# Tuning a minibinder against a Death-on-curing family protein

The target was a Death-on-curing family protein from Paucilactobacillus.

Target sequence: MNNIIYLTADIVIAINHQIVEINGVPKQKASIKDSKALESLIALPKQTSFGQELYPSMSAKAAIIFIKIIKKHVFADANKRTAVISLLWFLRKNNYNLNVNQKQLADYTLLIAKTDDNQLNYNNIIRWIDERISKTV

Starting binder sequence: MTKKEKKQLKEAIKAFDKAFKKAEKSNGEDGNKIFAKELEKFLKKIGNPELRKQLADIGEIIYEAKDLLKELK

Predicted structure:
Amino acid sequence: MNNIIYLTADIVIAINHQIVEINGVPKQKASIKDSKALESLIALPKQTSFGQELYPSMSAKAAIIFIKIIKKHVFADANKRTAVISLLWFLRKNNYNLNVNQKQLADYTLLIAKTDDNQLNYNNIIRWIDERISKTV
Amino acid sequence: MTKKEKKQLKEAIKAFDKAFKKAEKSNGEDGNKIFAKELEKFLKKIGNPELRKQLADIGEIIYEAKDLLKELK
């Protein structure tokens, strides 16, 4: 049995709420625009076809959730920031460290957000993460 | 989310904000450790220990990444 700890919708919502609070100019709104889309994207890392996972590696699982939170705009505010914290949460809960400086991660997040959906290269994003993660003790 | 869980989240968000501000104003100490200590102190009145731990873990990651989050606006 794989003991991977996955993001849940409640965890992602809690992440978004806390981010809006600290950036918290009081007028930012922590609200979900599309709860069905959130449930759908949370399920993607576990998706299988013919008994085989579509996203079998940690880097592939991390990439798909990171990309989809950025691109699907399920929250009223802070979608990019929510995606980054969700990525870091997922990796940390599974005993991985992401070995990048914060500017590198911010710049990469912005690049994904600015790239049209039909021009995103998922395999390159998976590789980018894979080259930069390491197992913690 | 249940009515009880919504109330607990609201309290946790206030606790997070207070701990965040206190850690940022600290002088000469490891801000991450100060944040974790202050957050746990404020959260200990939340009766659900699993929710408390999850919210604390999220808060620590956010605090560690605070400069990154400023880059993303």

All structures and binding outcomes described here were predicted by a computational model, not measured in a lab.

## 1. E64→Y/L69→D

With E64→Y/L69→D in the binder's third helix, the modelled interaction got weaker, so the starting design was kept. E64 had formed a salt bridge with target R92, which tyrosine could not replace. L69 had rested against target R81 and I85, whereas aspartate hydrogen-bonded to target N23. Losing either the charge pair or the hydrophobic contact could explain the decline.

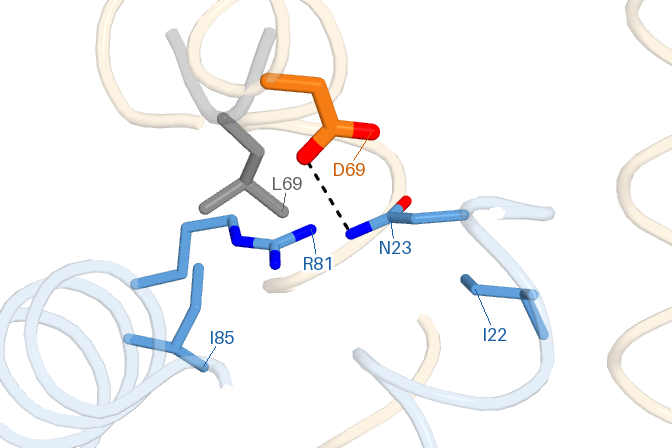
L69→D near target N23, R81 and I85, with the old side chain in gray, the new one in orange and target residues in blue. In every panel, a dashed line is a polar contact in that particular model; some don't hold up in repeat predictions, and the text doesn't count them.

## 2. D57→W/K73→T

D57→W/K73→T left the modelled interaction about the same and was not adopted. Tryptophan gave up the salt bridge to target K93 but lay against target R92 and K93, perhaps a fair trade given their long hydrocarbon stems. At the binder's tail, position 73 only grazed the target with either side chain.

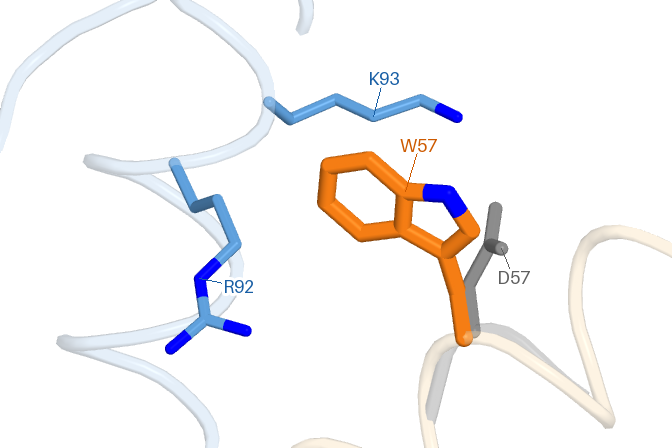
D57→W beside target R92 and K93.

## 3. F16→T/L69→V

Predicted strength held steady with F16→T/L69→V, and the starting design stayed. In the binder's first helix, threonine kept phenylalanine's contact with target I22 but lost the one with Q18. Valine still reached target R81 and I85, suggesting that a smaller hydrophobic side chain could do the job of L69.

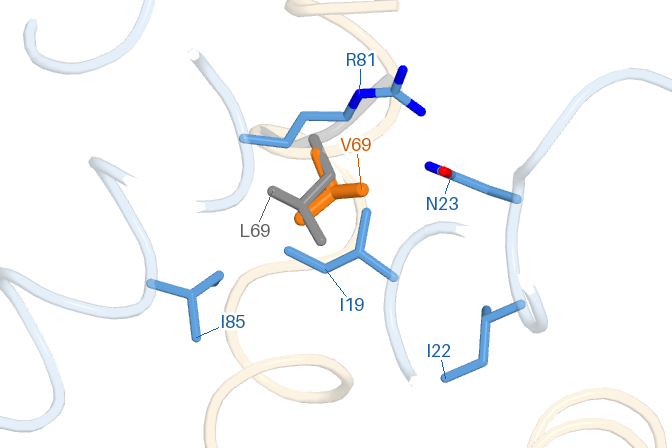
L69→V among target I19, I22, N23, R81 and I85.

## 4. E64→G/E71→K

The variant E64→G/E71→K made little difference to the modelled interaction and was set aside. Glycine kept the backbone hydrogen bond to target Q102 and lost the salt bridge to target R92. However, binder E60 took over that bridge, which may have compensated. Position 71 touched target A106 whichever charge it carried.

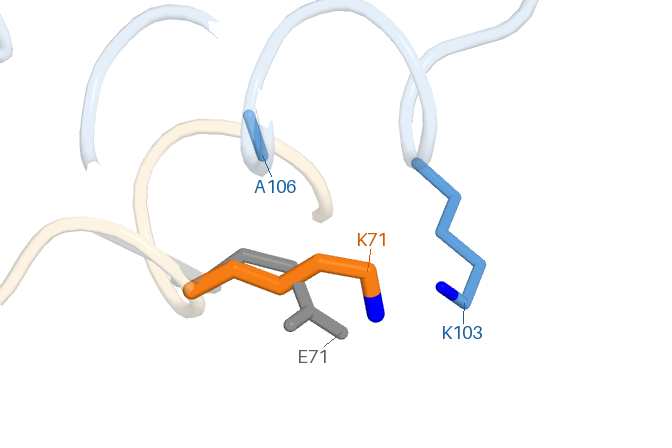
E71→K next to target K103 and A106.

## 5. F20→I/I58→L

F20→I/I58→L weakened the modelled interaction and was discarded. Position 20 still touched target I22, while L58 kept target I15 and added W89. The losses lay nearby: binder F16 came away from target I22, and binder I62 from target I19. Even swaps among hydrophobic residues can apparently disturb how their neighbours fit.

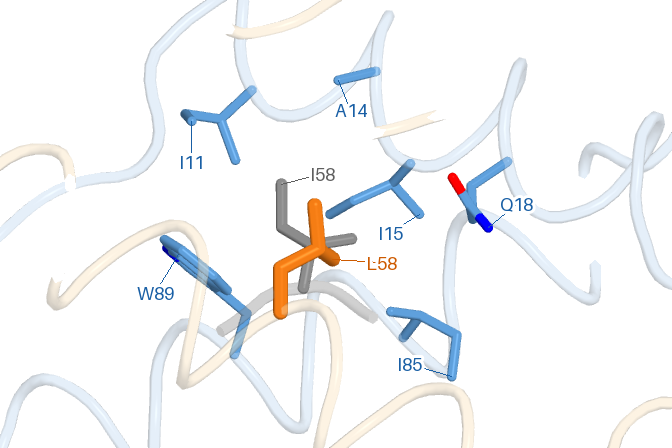
I58→L with the surrounding target residues, including I15, Q18 and W89.

## 6. F16→V/K73→Q

After F16→V/K73→Q, the modelled interaction was essentially unchanged, and neither substitution was kept. Valine touched target Q18 and I22 just as phenylalanine had, so the ring seemed dispensable. Binder Q73 hydrogen-bonded to the backbone of target N23, and the backbone of binder L55 to target Q18, with no evident net benefit.

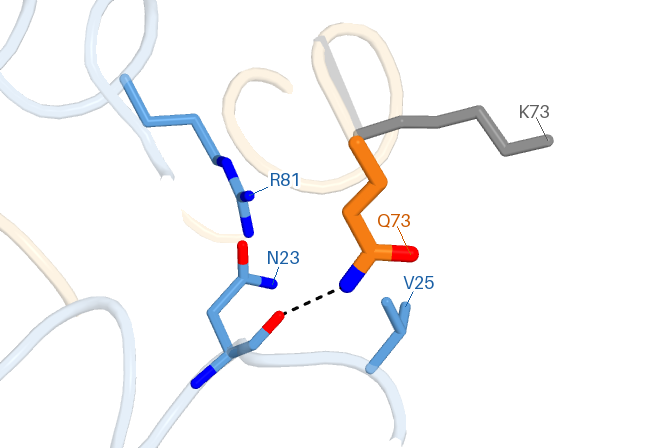
K73→Q near target N23, V25 and R81.

## 7. I61→L/A65→N

The substitutions I61→L/A65→N made the modelled interaction stronger, and this became the best design so far. Leucine stayed on the hydrophobic patch of target I85, L88 and W89 while letting go of R92. A65 had only brushed the target, but asparagine's amide made a hydrogen bond to target Q102. Elsewhere, binder Q54 met target I11, and binder D17 stopped pressing against the similarly charged target E21. The new hydrogen bond plausibly helped, although neither substitution was tested alone.

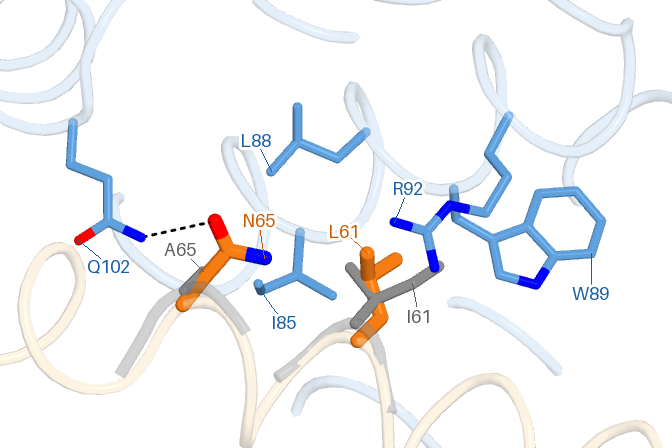
I61→L/A65→N facing target I85, L88, W89, R92 and Q102.

## 8. K21→H/E24→V

Adding K21→H/E24→V to that design gave a weaker modelled interaction, so both were dropped. Neither binder position had a lasting contact with the target before or after, leaving no direct explanation. Farther away, binder L9 lost target H17, binder L61 traded target I85 for R92, and binder D17 returned to target E21.

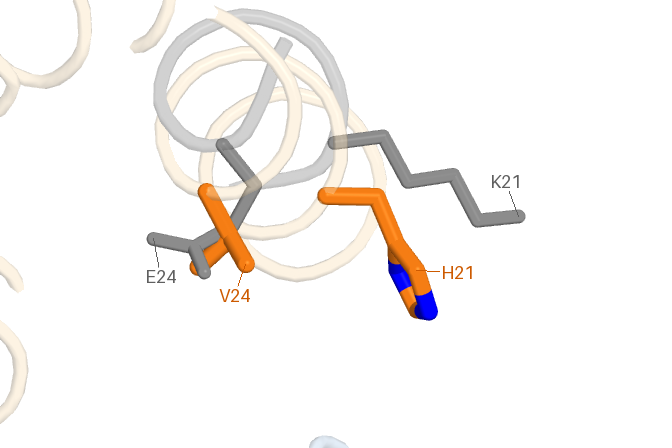
K21→H/E24→V on the binder, with no target residue close enough to draw.

## 9. F16→V/N65→Q

F16→V/N65→Q also came out weaker in the model and was not retained. Valine preserved the contacts with target Q18 and I22. Glutamine still hydrogen-bonded to target Q102 and also leaned on I85 and L88, while binder Q54 lost target I11. Since V16 had been tolerated in variant 6, the longer amide at position 65 was the likelier cause, perhaps because it fitted less comfortably.

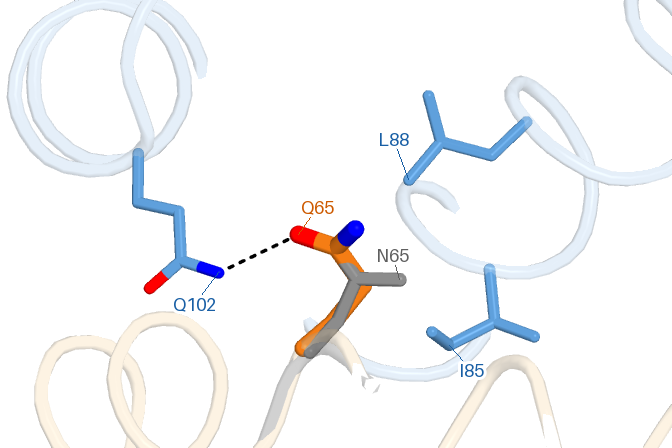
N65→Q alongside target I85, L88 and Q102.

## 10. L61→N/E64→W

With L61→N/E64→W, the modelled interaction got far weaker, and the variant was rejected. Asparagine scarcely reached target I85, L88 and W89, the greasy surface that leucine had covered. Tryptophan found no stable partner, losing both the salt bridge to target R92 and the backbone hydrogen bond to target Q102. Removing neighbouring hydrophobic and polar anchors together probably accounted for the size of the drop.

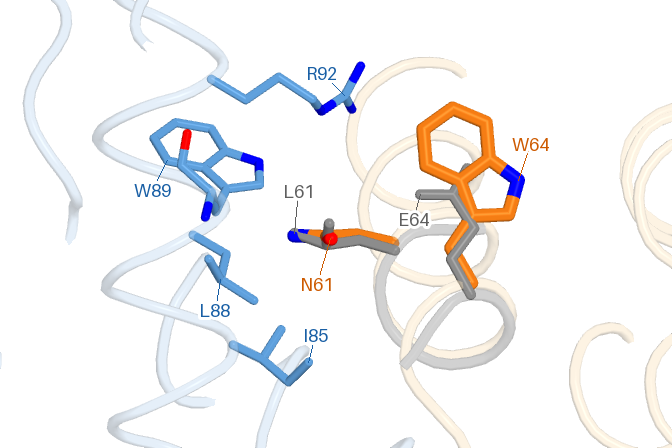
L61→N/E64→W opposite target I85, L88, W89 and R92.

## 11. Q54→I/G59→V

The pair Q54→I/G59→V weakened the predicted interaction and was left behind. Isoleucine kept target I11 and added W89. Valine touched target I22, but the hydrogen bond from glycine's backbone to target Q18 disappeared, as did binder L9's contact with target H17. Having no side chain may have let G59 approach more closely than valine could.

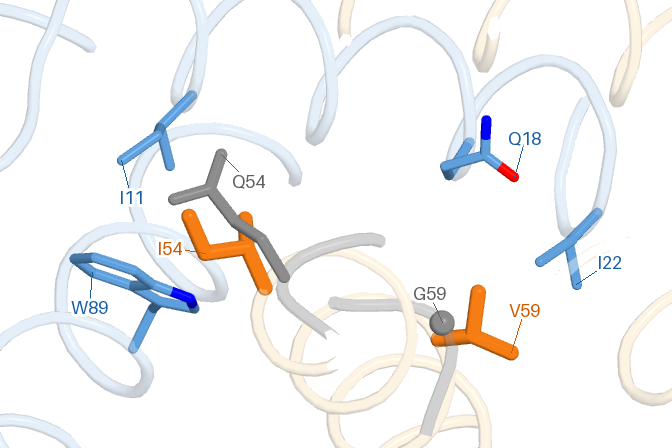
Q54→I/G59→V with target I11, Q18, I22 and W89.

## 12. I13→S/D57→E

I13→S/D57→E produced a stronger modelled interaction, and both substitutions joined the best design so far. I13 had lain against the polar target residues H17 and E21. Serine still touched E21 and made hydrogen bonds to target H17 and Q18, arguably a better chemical match. E57 preserved the salt bridge to target K93, and the backbone of binder L9 gained a hydrogen bond to target Q18. The contacts changed most around serine, but glutamate's longer reach may also have contributed.

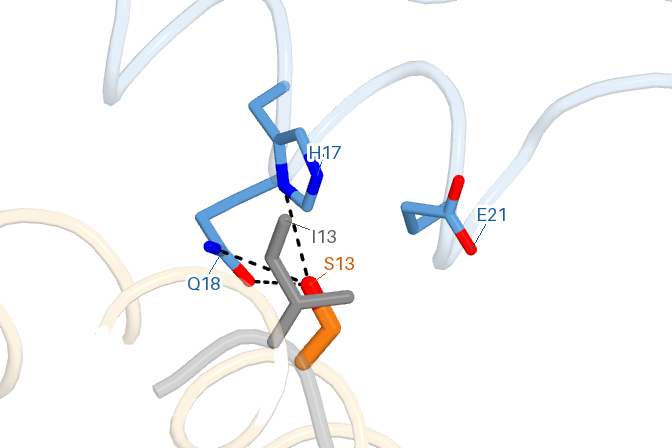
I13→S beside target H17, Q18 and E21.

## 13. F20→I/L55→D

Under F20→I/L55→D, the modelled interaction weakened sharply, and neither substitution survived. This time I20 lost hold of target I22. L55 had only skimmed target A14; D55 made a backbone hydrogen bond to target Q18, but binder L9 lost its contacts with target A14 and Q18. Replacing a leucine with a charge may have unsettled the binder's own helix packing, on top of the lost ring at position 20.

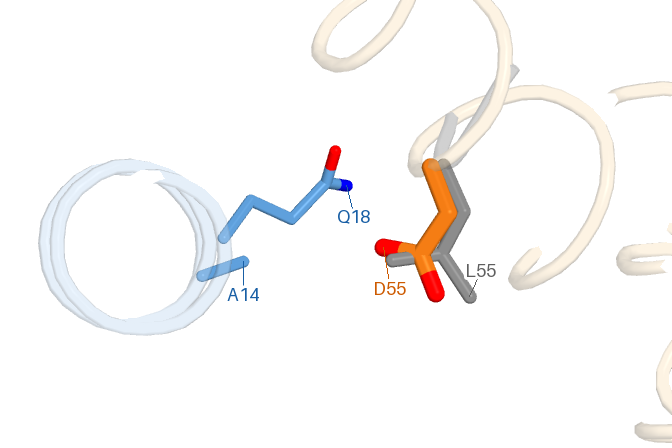
L55→D near target A14 and Q18.

## 14. L68→I/L72→E

L68→I/L72→E made the modelled interaction much weaker and was discarded. Isoleucine retained target V84, Q102 and L105, losing only A106. L72 had nestled among target R81, V84, A106, T109 and L110, and glutamate held on to none of them. A carboxylate is costly to bury in such a largely hydrophobic pocket, making position 72 the more likely source of the damage.

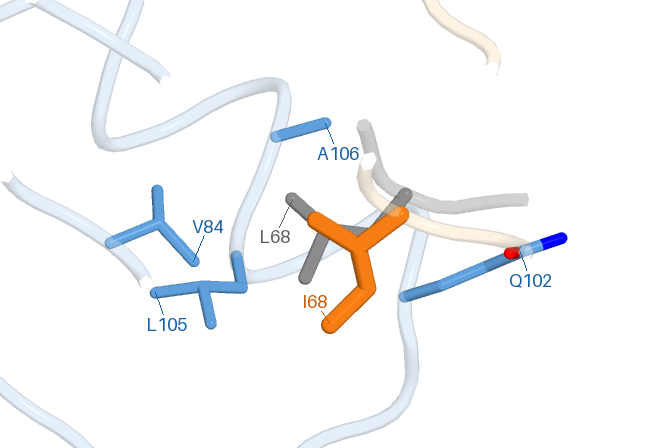
L68→I among target V84, Q102, L105 and A106.

## 15. Q8→D/F16→V

With Q8→D/F16→V, the modelled interaction got stronger, and both were carried forward. Position 8 had no consistent target contact in either form, and valine touched target Q18 and I22 as phenylalanine had. Around them, target Q18 lost its hydrogen bonds with binder L9 and S13 and gained one with the backbone of binder L55, while S13 settled against target H17. These shifts did not clearly explain the gain, and V16 had brought no improvement in its earlier pairings.

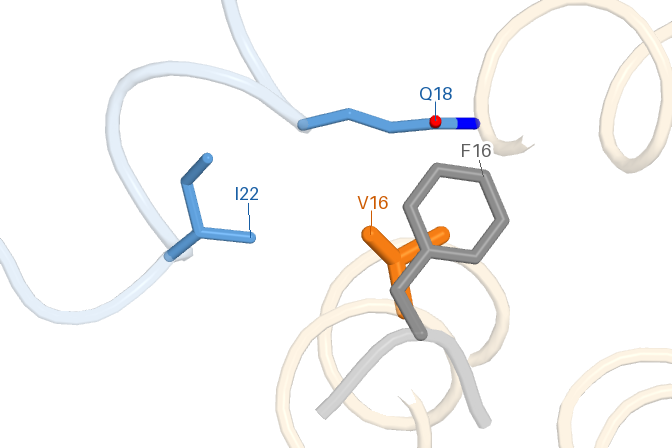
F16→V next to target Q18 and I22.

## 16. L61→F/L69→T

The variant L61→F/L69→T was predicted to interact more weakly than the best design so far, which stood. Phenylalanine covered target I85, L88 and W89 and extended to R92. Threonine kept target R81 and I85 and hydrogen-bonded to N23. Yet binder I62 lost target I85, and binder E64 lost its backbone bond to target Q102. The ring may have crowded its neighbours, or position 69 may have suffered from becoming polar.

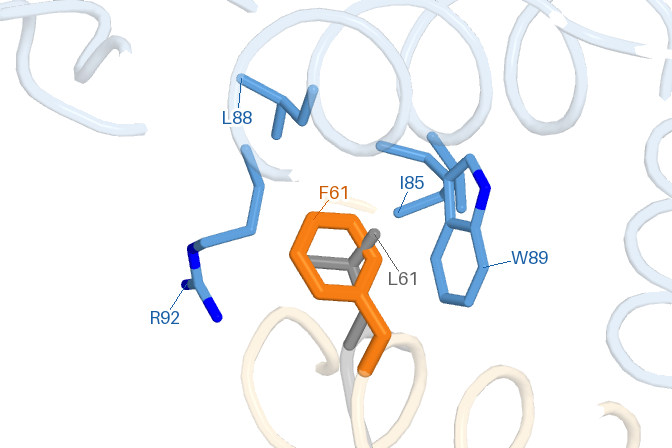
L61→F against target I85, L88, W89 and R92.

## 17. I58→M/L69→I

I58→M/L69→I left the modelled interaction roughly level and was not taken up. Flexible methionine spread beyond target I15 and Q18 to I11, A14 and W89, while isoleucine kept leucine's partners, target R81 and I85. Binder S13 lost its hydrogen bond to target H17, possibly offsetting the wider coverage.

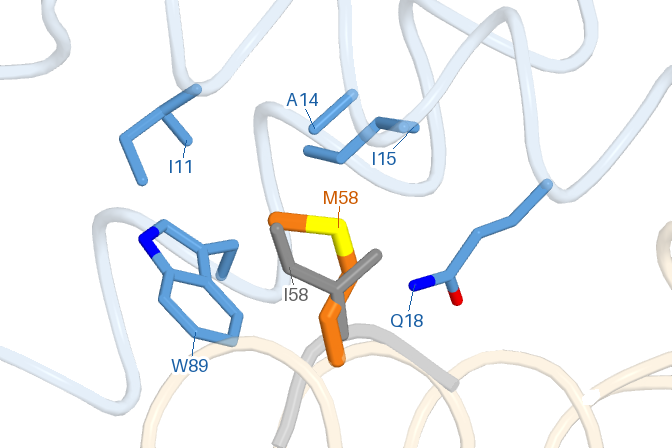
I58→M surrounded by target I11, A14, I15, Q18 and W89.

## 18. K14→Q/E64→F

K14→Q/E64→F led to a weaker modelled interaction and was dropped. Position 14 hardly met target E21 with either side chain. Phenylalanine kept the backbone hydrogen bond to target Q102 but gave up the salt bridge to target R92. Unlike in variant 4, no other acidic residue stepped in, which probably mattered.

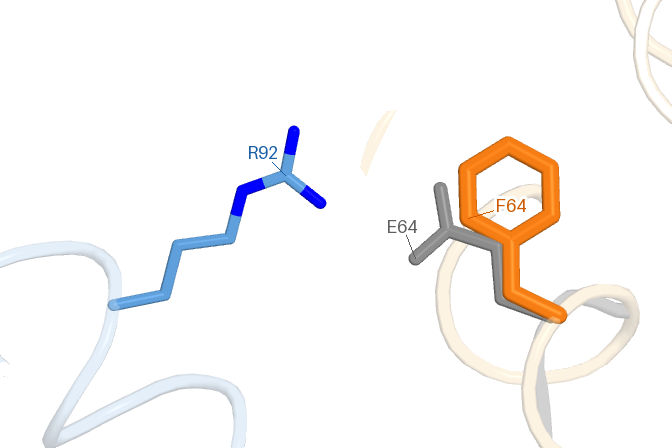
E64→F beside target R92.

## The final design

The best design overall came from variant 15 and carried Q8→D/I13→S/F16→V/D57→E/I61→L/A65→N. Its modelled interaction was far stronger than that of the starting design, and its interface was predicted with confidence.

Final binder sequence: MTKKEKKDLKEASKAVDKAFKKAEKSNGEDGNKIFAKELEKFLKKIGNPELRKQLAEIGELIYENKDLLKELK

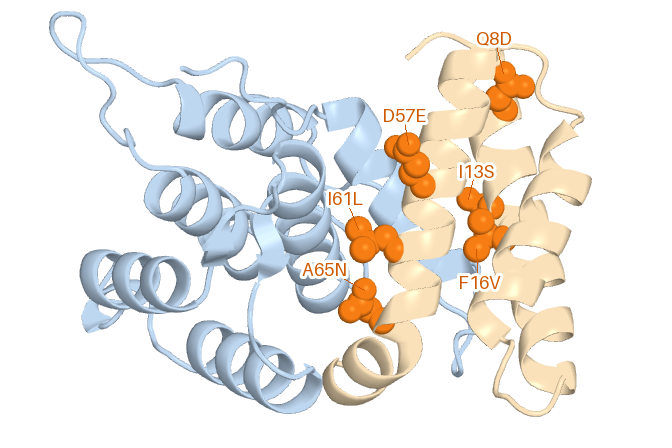
The whole final complex, with the target in pale blue, the binder in pale orange and the side chains that differ from the start as orange spheres.

## What this target wants from a binder

The predictions favored a hydrophobic stripe along the binder's third helix: I58 on target I15, L61 on target I85, L88 and W89, I62 on target I19 and I85, and L68 and L72 around target V84. Binder position 69, facing target R81 and I85, tolerated leucine, isoleucine or valine.

Beside that stripe, they favored acidic side chains at binder positions 57 and 64, paired with target K93 and R92, and asparagine at 65 to hydrogen-bond with target Q102. The R92 bridge seemed the more important salt bridge, since every variant that lost it without replacement was predicted to be weaker. On the first helix, the favored design placed a small polar serine at 13 against target H17, with V16 and F20 on target I22.

Because substitutions came in pairs, lessons about single positions remain inferences. The predictions argued against polar or charged residues at binder positions 55, 61, 69 and 72, aromatic rings at 61 or 64, extra bulk at 59 or 65, and isoleucine at 20. Extra contacts often brought no predicted gain, especially when they came at the expense of existing ones.